# Mutating a minibinder against a Bacillaceae minor capsid protein

Our target is a minor capsid protein from Bacillaceae, or possibly one domain of it.

Here is the target sequence: MDFLDRVIDAMEADLTLFDIVRIGNLDPDNSIAIRQFPTSPGTRFFDNSRDDTFGIQVLVKHANGTTARNTIQSITDYLESLTGVTSDDGSFLLVNIECSTLPNWVEETDRNQQIYTALFEATIYREAT

And here is the starting minibinder: NRVLEFFAEEVAEGTEESYILLRQYINMEASRGTDPEALRAFVEEMLAYLDELGELNEYQQKMKEFLEEFLAQ

Modelled complex:
Amino acid sequence: MDFLDRVIDAMEADLTLFDIVRIGNLDPDNSIAIRQFPTSPGTRFFDNSRDDTFGIQVLVKHANGTTARNTIQSITDYLESLTGVTSDDGSFLLVNIECSTLPNWVEETDRNQQIYTALFEATIYREAT
Amino acid sequence: NRVLEFFAEEVAEGTEESYILLRQYINMEASRGTDPEALRAFVEEMLAYLDELGELNEYQQKMKEFLEEFLAQ
């Protein structure tokens, strides 16, 4: 399950973000969260290797609506360009990430923060056994 | 089914993030339009999980309203 950690490492290395990217829930303050969710089964190739797919949810919350929107757009552009991320142990290789739901506004919080979200589908390659 | 099990847990957890994900997942699948009957069955299953919970928190109530609106078209 280190796929999401490797994606976060890449994001934090290459983007200038107003906060760290946390796995799971948003913080009550301005924050960025990322979560994995299941999608359809992947494709199995002739040599028993396979592509697996995973959903990625990104959430950005910020009191400045322009900051929230720019941040999630930057994340979206970056993730769509990301290739070649590998696990530390070689168990997977990122094939690509495609945006499945473009950045969109969700709601304003009780603290007058704006929440934006986007969904992605990530494809990874896994070698047989 | 892995998707059903995941979202059953999301419904039970009832967080803001769970509500947002459920709503967007359904909207995404509806936009794709690949299997409308399966999507409707998924929505009905999520409502069944909510009914099993008894008292609903704020986000579970929002989930219920969204799911009912979806079925009403």

Every structure you will meet is a prediction, and every binding outcome is inferred from those predictions, with nothing measured.

## Phe6Tyr and Arg32Tyr

We begin with two binder mutations, Phe6Tyr and Arg32Tyr. Phe6, in helix 1, rests against the target's Phe37 and Pro38, while Arg32, in helix 2, forms a salt bridge with its Glu121.

This mutant ranks far worse than the start, which remains the running best. It cannot be placed on the target with confidence, and we cannot tell which mutation is responsible.

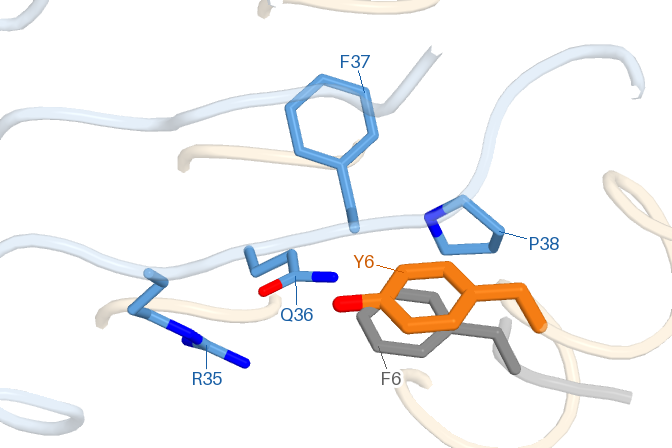
Phe6Tyr, with the old side chain in gray, the new one in orange, and target residues Arg35, Gln36, Phe37 and Pro38 in blue. These views use one predicted model apiece and draw its polar contacts as dashes; the text goes by what most predictions agree on, which may be fewer bonds.

## Gln24His

Now take Gln24His, in helix 2. The glutamine lies against target Thr117 and Leu119 and hydrogen-bonds to the threonine.

The predicted loss is large, so glutamine stays. No reliable pose emerges; perhaps a rigid ring fits poorly against this strand.

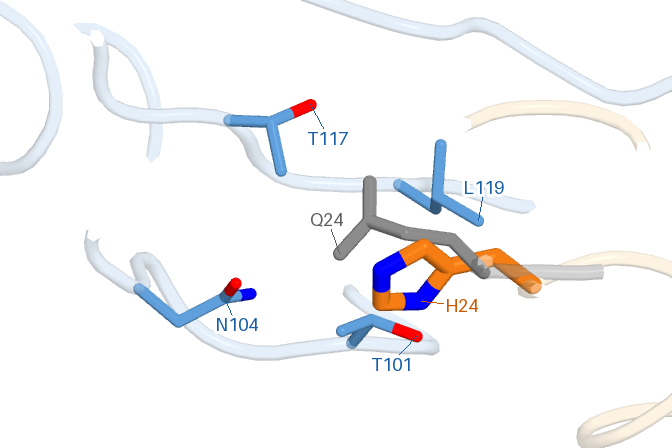
Gln24His near target Thr101, Asn104, Thr117 and Leu119.

## Arg23Lys and Tyr25Phe

Arg23Lys and Tyr25Phe come together in the same helix. Arg23 has no lasting contact with the target, whereas Tyr25 leans on target Phe37.

The ranking hardly moves, and neither mutation is kept. Lys23 also lacks a steady partner, and Phe25 still meets Phe37, although binder Gln24 loses its hydrogen bond to target Thr117. The tyrosine's hydroxyl seems dispensable for this packing.

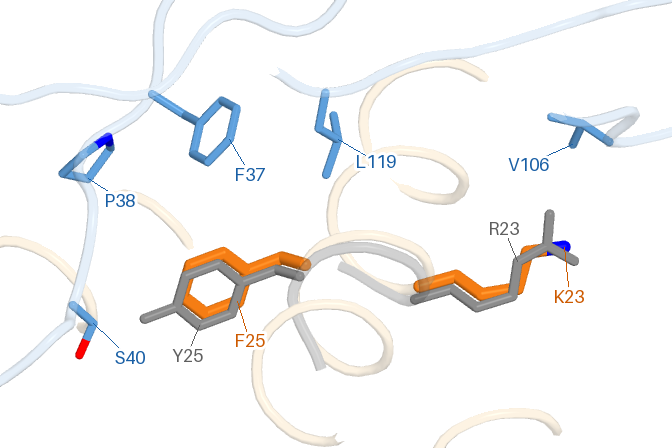
Tyr25Phe and Arg23Lys with target Phe37, Pro38, Ser40, Val106 and Leu119.

## Glu29Gln

Glu29Gln removes a negative charge from a helix 2 residue with no regular partner on the target.

The mutant is predicted to bind about as well as the running best, which stands. Glutamine finds no partner either, so the interface probably feels little difference.

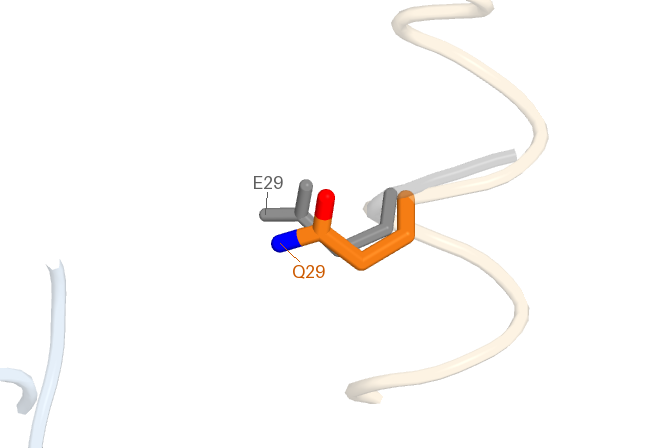
Glu29Gln, with no target residue near enough to draw.

## Glu16Arg

What about reversing a charge? Glu16Arg changes a helix 2 glutamate that sits near the target's Glu107.

Here we get a predicted gain, and this mutant becomes the running best. Arg16 forms a salt bridge with Glu107 and packs against target Ile115, while binder Lys62 gives up its own bridge to Glu107. Turning repulsion into attraction likely outweighs that cost.

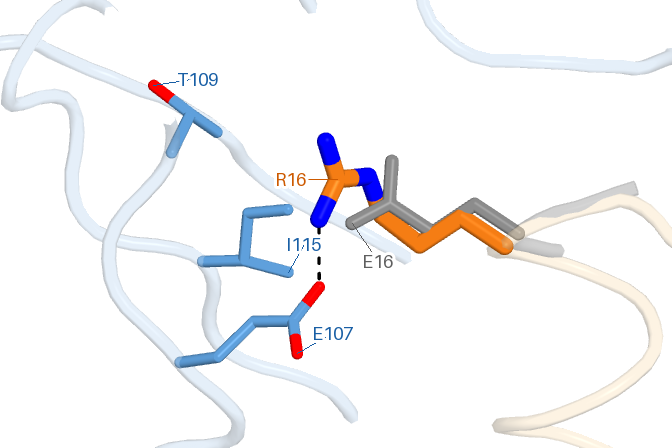
Glu16Arg beside target Glu107, Thr109 and Ile115.

## Glu17Pro

Next door is Glu17Pro. Glu17 touches target Asn25 and Leu59 and hydrogen-bonds to the backbone of Leu26, while its own backbone bonds to target Arg35 and Gln57.

The mutant ranks worse and is set aside. Proline keeps the bonds to Arg35 and Gln57 and packs against Asn25, Arg35 and Leu59, but the Leu26 bond disappears, as does binder Met28's contact with target Ser100. Proline's side chain cannot hydrogen-bond, which may explain the loss.

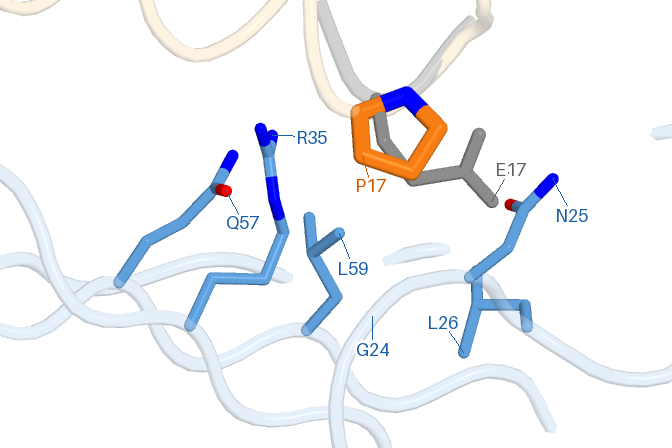
Glu17Pro among target Asn25, Leu26, Arg35, Gln57 and Leu59.

## Thr15Tyr

Thr15Tyr takes us into the loop before helix 2, where the threonine only grazes target Asn25.

Predicted binding is essentially unchanged, so we keep threonine. The tyrosine does settle against Asn25, but that extra contact apparently adds little.

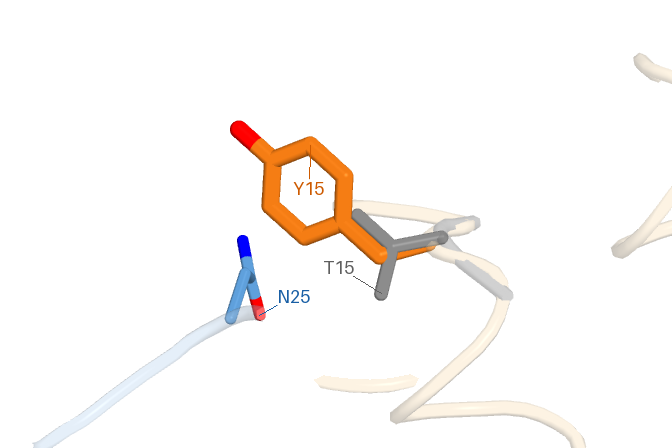
Thr15Tyr next to target Asn25.

## Ser18Tyr

Back in helix 2, Ser18Tyr replaces a small residue that just brushes target Arg35.

This one is predicted to bind worse, and we leave it behind. The binder adopts a different pose, in which Tyr18 has no steady target contact. Possibly the original arrangement cannot accommodate the ring.

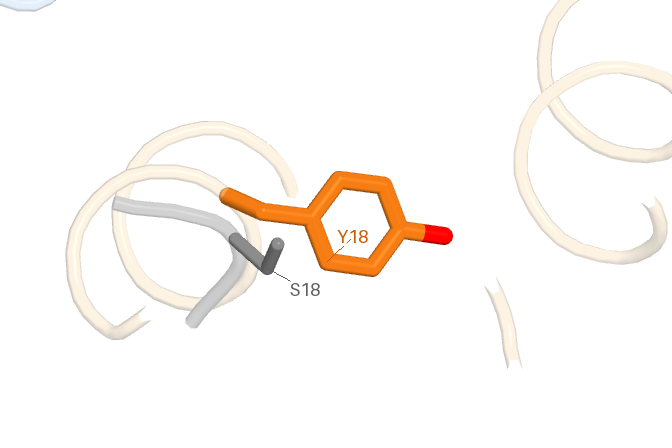
Ser18Tyr, with the old binder laid onto the new pose and no target residue close enough to draw.

## Gln24Tyr

Now consider Gln24Tyr. In the running best, Gln24 lies against target Thr117 and Leu119, and its hydrogen bond goes to target Asn104.

It ranks far worse, so the running best stands. As with histidine, there is no trustworthy pose to inspect. Either crowding by a ring or the loss of glutamine's contacts could be involved.

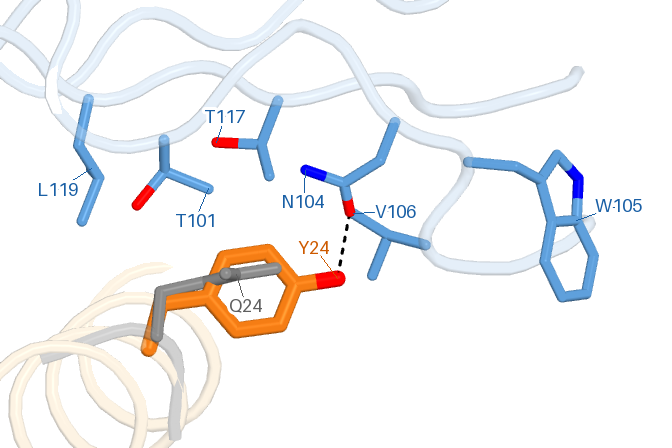
Gln24Tyr with target Asn104, Trp105, Val106, Thr117 and Leu119.

## Tyr19Arg

Tyr19Arg puts a positive charge on helix 2, in place of a tyrosine that makes no consistent target contact.

The mutant is predicted to bind better and takes over as the running best. Arg19 joins Arg16 in forming a salt bridge with target Glu107. A long, positive side chain plausibly reaches a partner that tyrosine could not use.

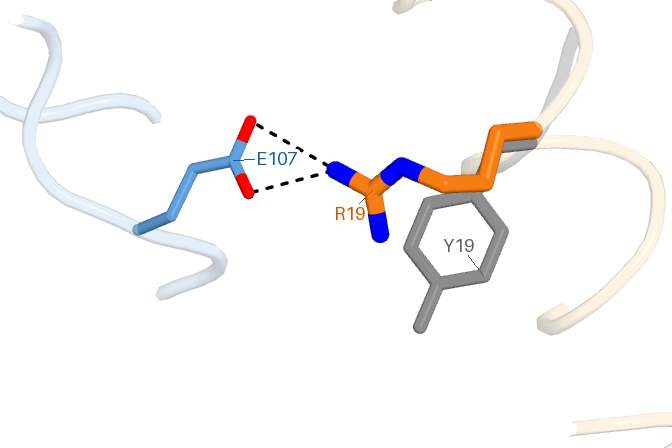
Tyr19Arg with target Glu107.

## Phe6Thr

We return to helix 1 for Phe6Thr, exchanging the ring that rests on target Phe37 and Pro38 for a short, polar side chain.

The result is a large predicted loss, and phenylalanine stays. Thr6 still touches Pro38 but no longer reaches Phe37. Because this mutation comes alone, it suggests that packing between these aromatic rings is an important anchor.

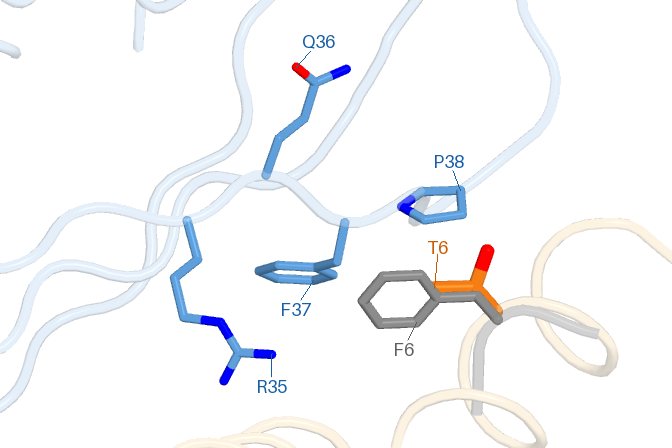
Phe6Thr beside target Arg35, Gln36, Phe37 and Pro38.

## Ile20Pro

Ile20Pro changes a helix 2 residue that nestles against target Leu59, Val106 and Thr117.

This mutant ranks worse and is dropped. Pro20 retains only Val106, and binder Gln24 stops packing against Thr117. Binder Leu21 gains contact with target Leu119, and binder Arg16 packs against target Glu107 but also approaches the target's positive Lys61. Lost hydrophobic packing is a likely cause, perhaps compounded by proline's tendency to distort helices.

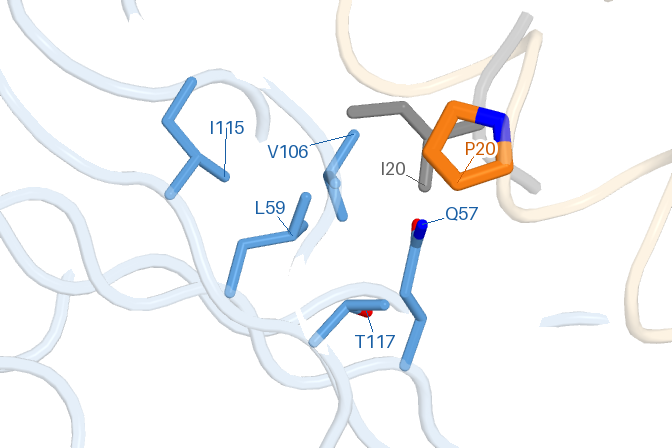
Ile20Pro among target Gln57, Leu59, Val106, Ile115 and Thr117.

## Thr15Ile

With Thr15Ile, the binder loop residue that lightly touches target Asn25 becomes hydrophobic.

We see a predicted loss, so threonine remains. Isoleucine touches Asn25 just as lightly, and the contacts do not explain the result.

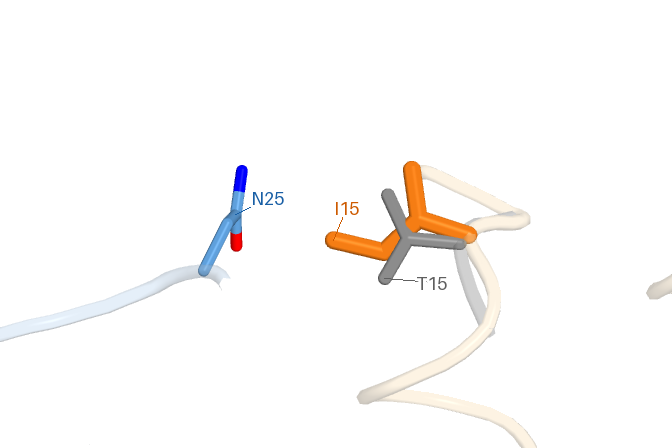
Thr15Ile next to target Asn25.

## Arg2Glu and Phe6Thr

Here Arg2Glu is paired with Phe6Thr in helix 1. Arg2 only skims target Pro38, while Phe6 sits against both Phe37 and Pro38.

The pair is predicted to bind far worse, and neither is carried forward. Glu2 and Thr6 both pack against Pro38, but position 6 again loses Phe37. Since Phe6Thr alone gives a large predicted loss, it is probably enough to explain this one.

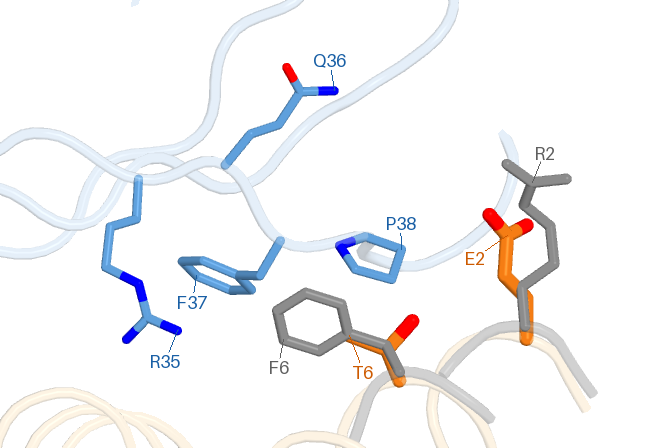
Phe6Thr and Arg2Glu with target Arg35, Gln36, Phe37 and Pro38.

## Arg19Glu

Arg19Glu reverses the charge of a binder residue that now forms a salt bridge with target Glu107.

The mutant ranks about level with the running best, which keeps its arginine. Glu19 has no stable target contact, but binder Lys62 regains its bridge to Glu107. That may compensate, suggesting that Glu107 can take its positive partners from different positions.

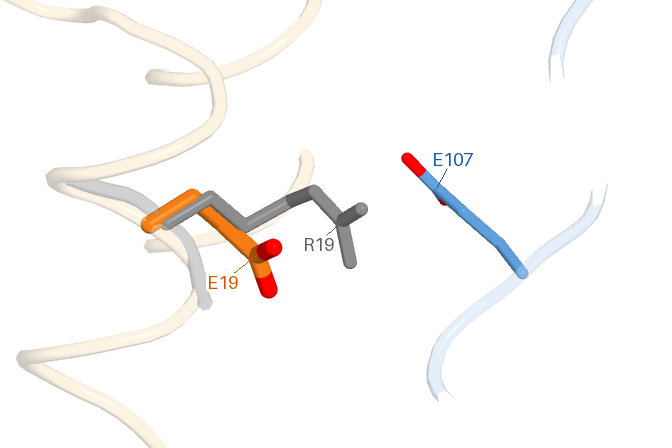
Arg19Glu with target Glu107.

## Gln24Gly and Asp51Asn

Now look at Gln24Gly together with Asp51Asn. Gln24 currently hydrogen-bonds to target Asn104 and Thr117 and packs against Thr117 and Leu119. Asp51, in the binder's helix 3, has no sustained target contact.

This mutant ranks better and becomes the running best. Gly24 merely grazes Leu119, and Asn51 finds no steady partner, so new contacts do not explain the gain. Relief of crowding at position 24 would fit the large predicted losses with histidine and tyrosine, but neither of these two mutations is tested alone, so neither can take the credit.

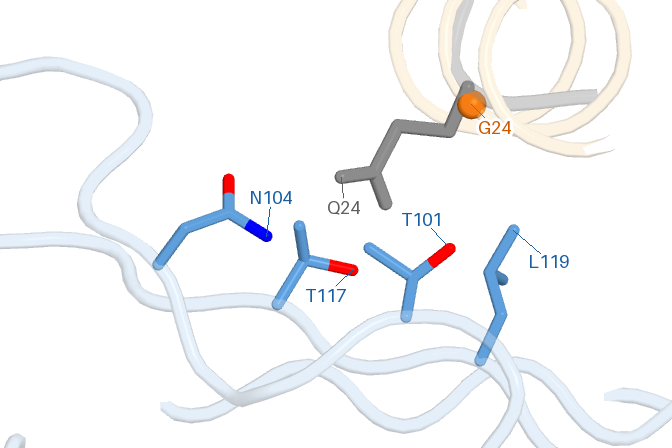
Gln24Gly near target Thr101, Asn104, Thr117 and Leu119.

## The design and its target

The overall best carries Glu16Arg, Tyr19Arg, Gln24Gly and Asp51Asn. It ranks far better than the start, and its interface is predicted with confidence.

Here is its sequence: NRVLEFFAEEVAEGTRESRILLRGYINMEASRGTDPEALRAFVEEMLAYLNELGELNEYQQKMKEFLEEFLAQ

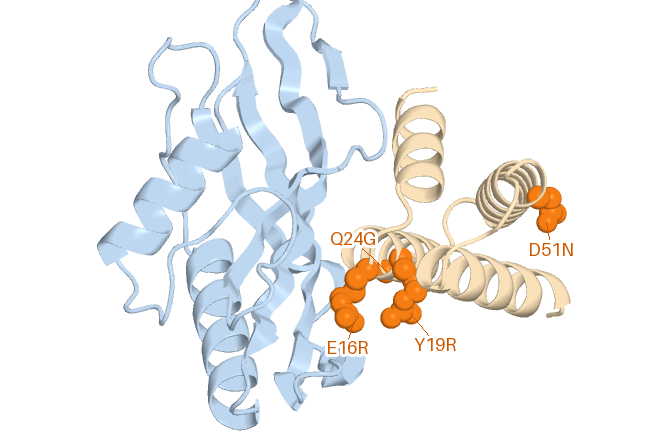
The whole final complex, with the target in pale blue, the binder in pale orange and the side chains that differ from the start as orange spheres.

So what does this target want? The predictions favor hydrophobic packing around its Phe37 and Pro38, with phenylalanine at binder position 6, and isoleucine at position 20 against target Leu59, Val106 and Thr117. At position 25, either tyrosine or phenylalanine appears to serve. Binder Val3, Leu21 and Met28 add further packing, though no mutant tests them.

They also favor positive charge facing target Glu107, most clearly arginine at binder position 16, with support from Arg19 or Lys62. Glutamate suits position 17, where it can bond to the backbone of target Leu26. Binder Glu10 and Arg32 pair with target Arg35 and Glu121, respectively, although their individual worth is unknown.

Finally, the predictions argue against shrinking Phe6 to threonine, placing proline at 17 or 20, or introducing tyrosine at 18 or isoleucine at 15. At position 24 they strongly disfavor the rings of histidine and tyrosine yet accept glycine, so leaving room there may matter more than making hydrogen bonds.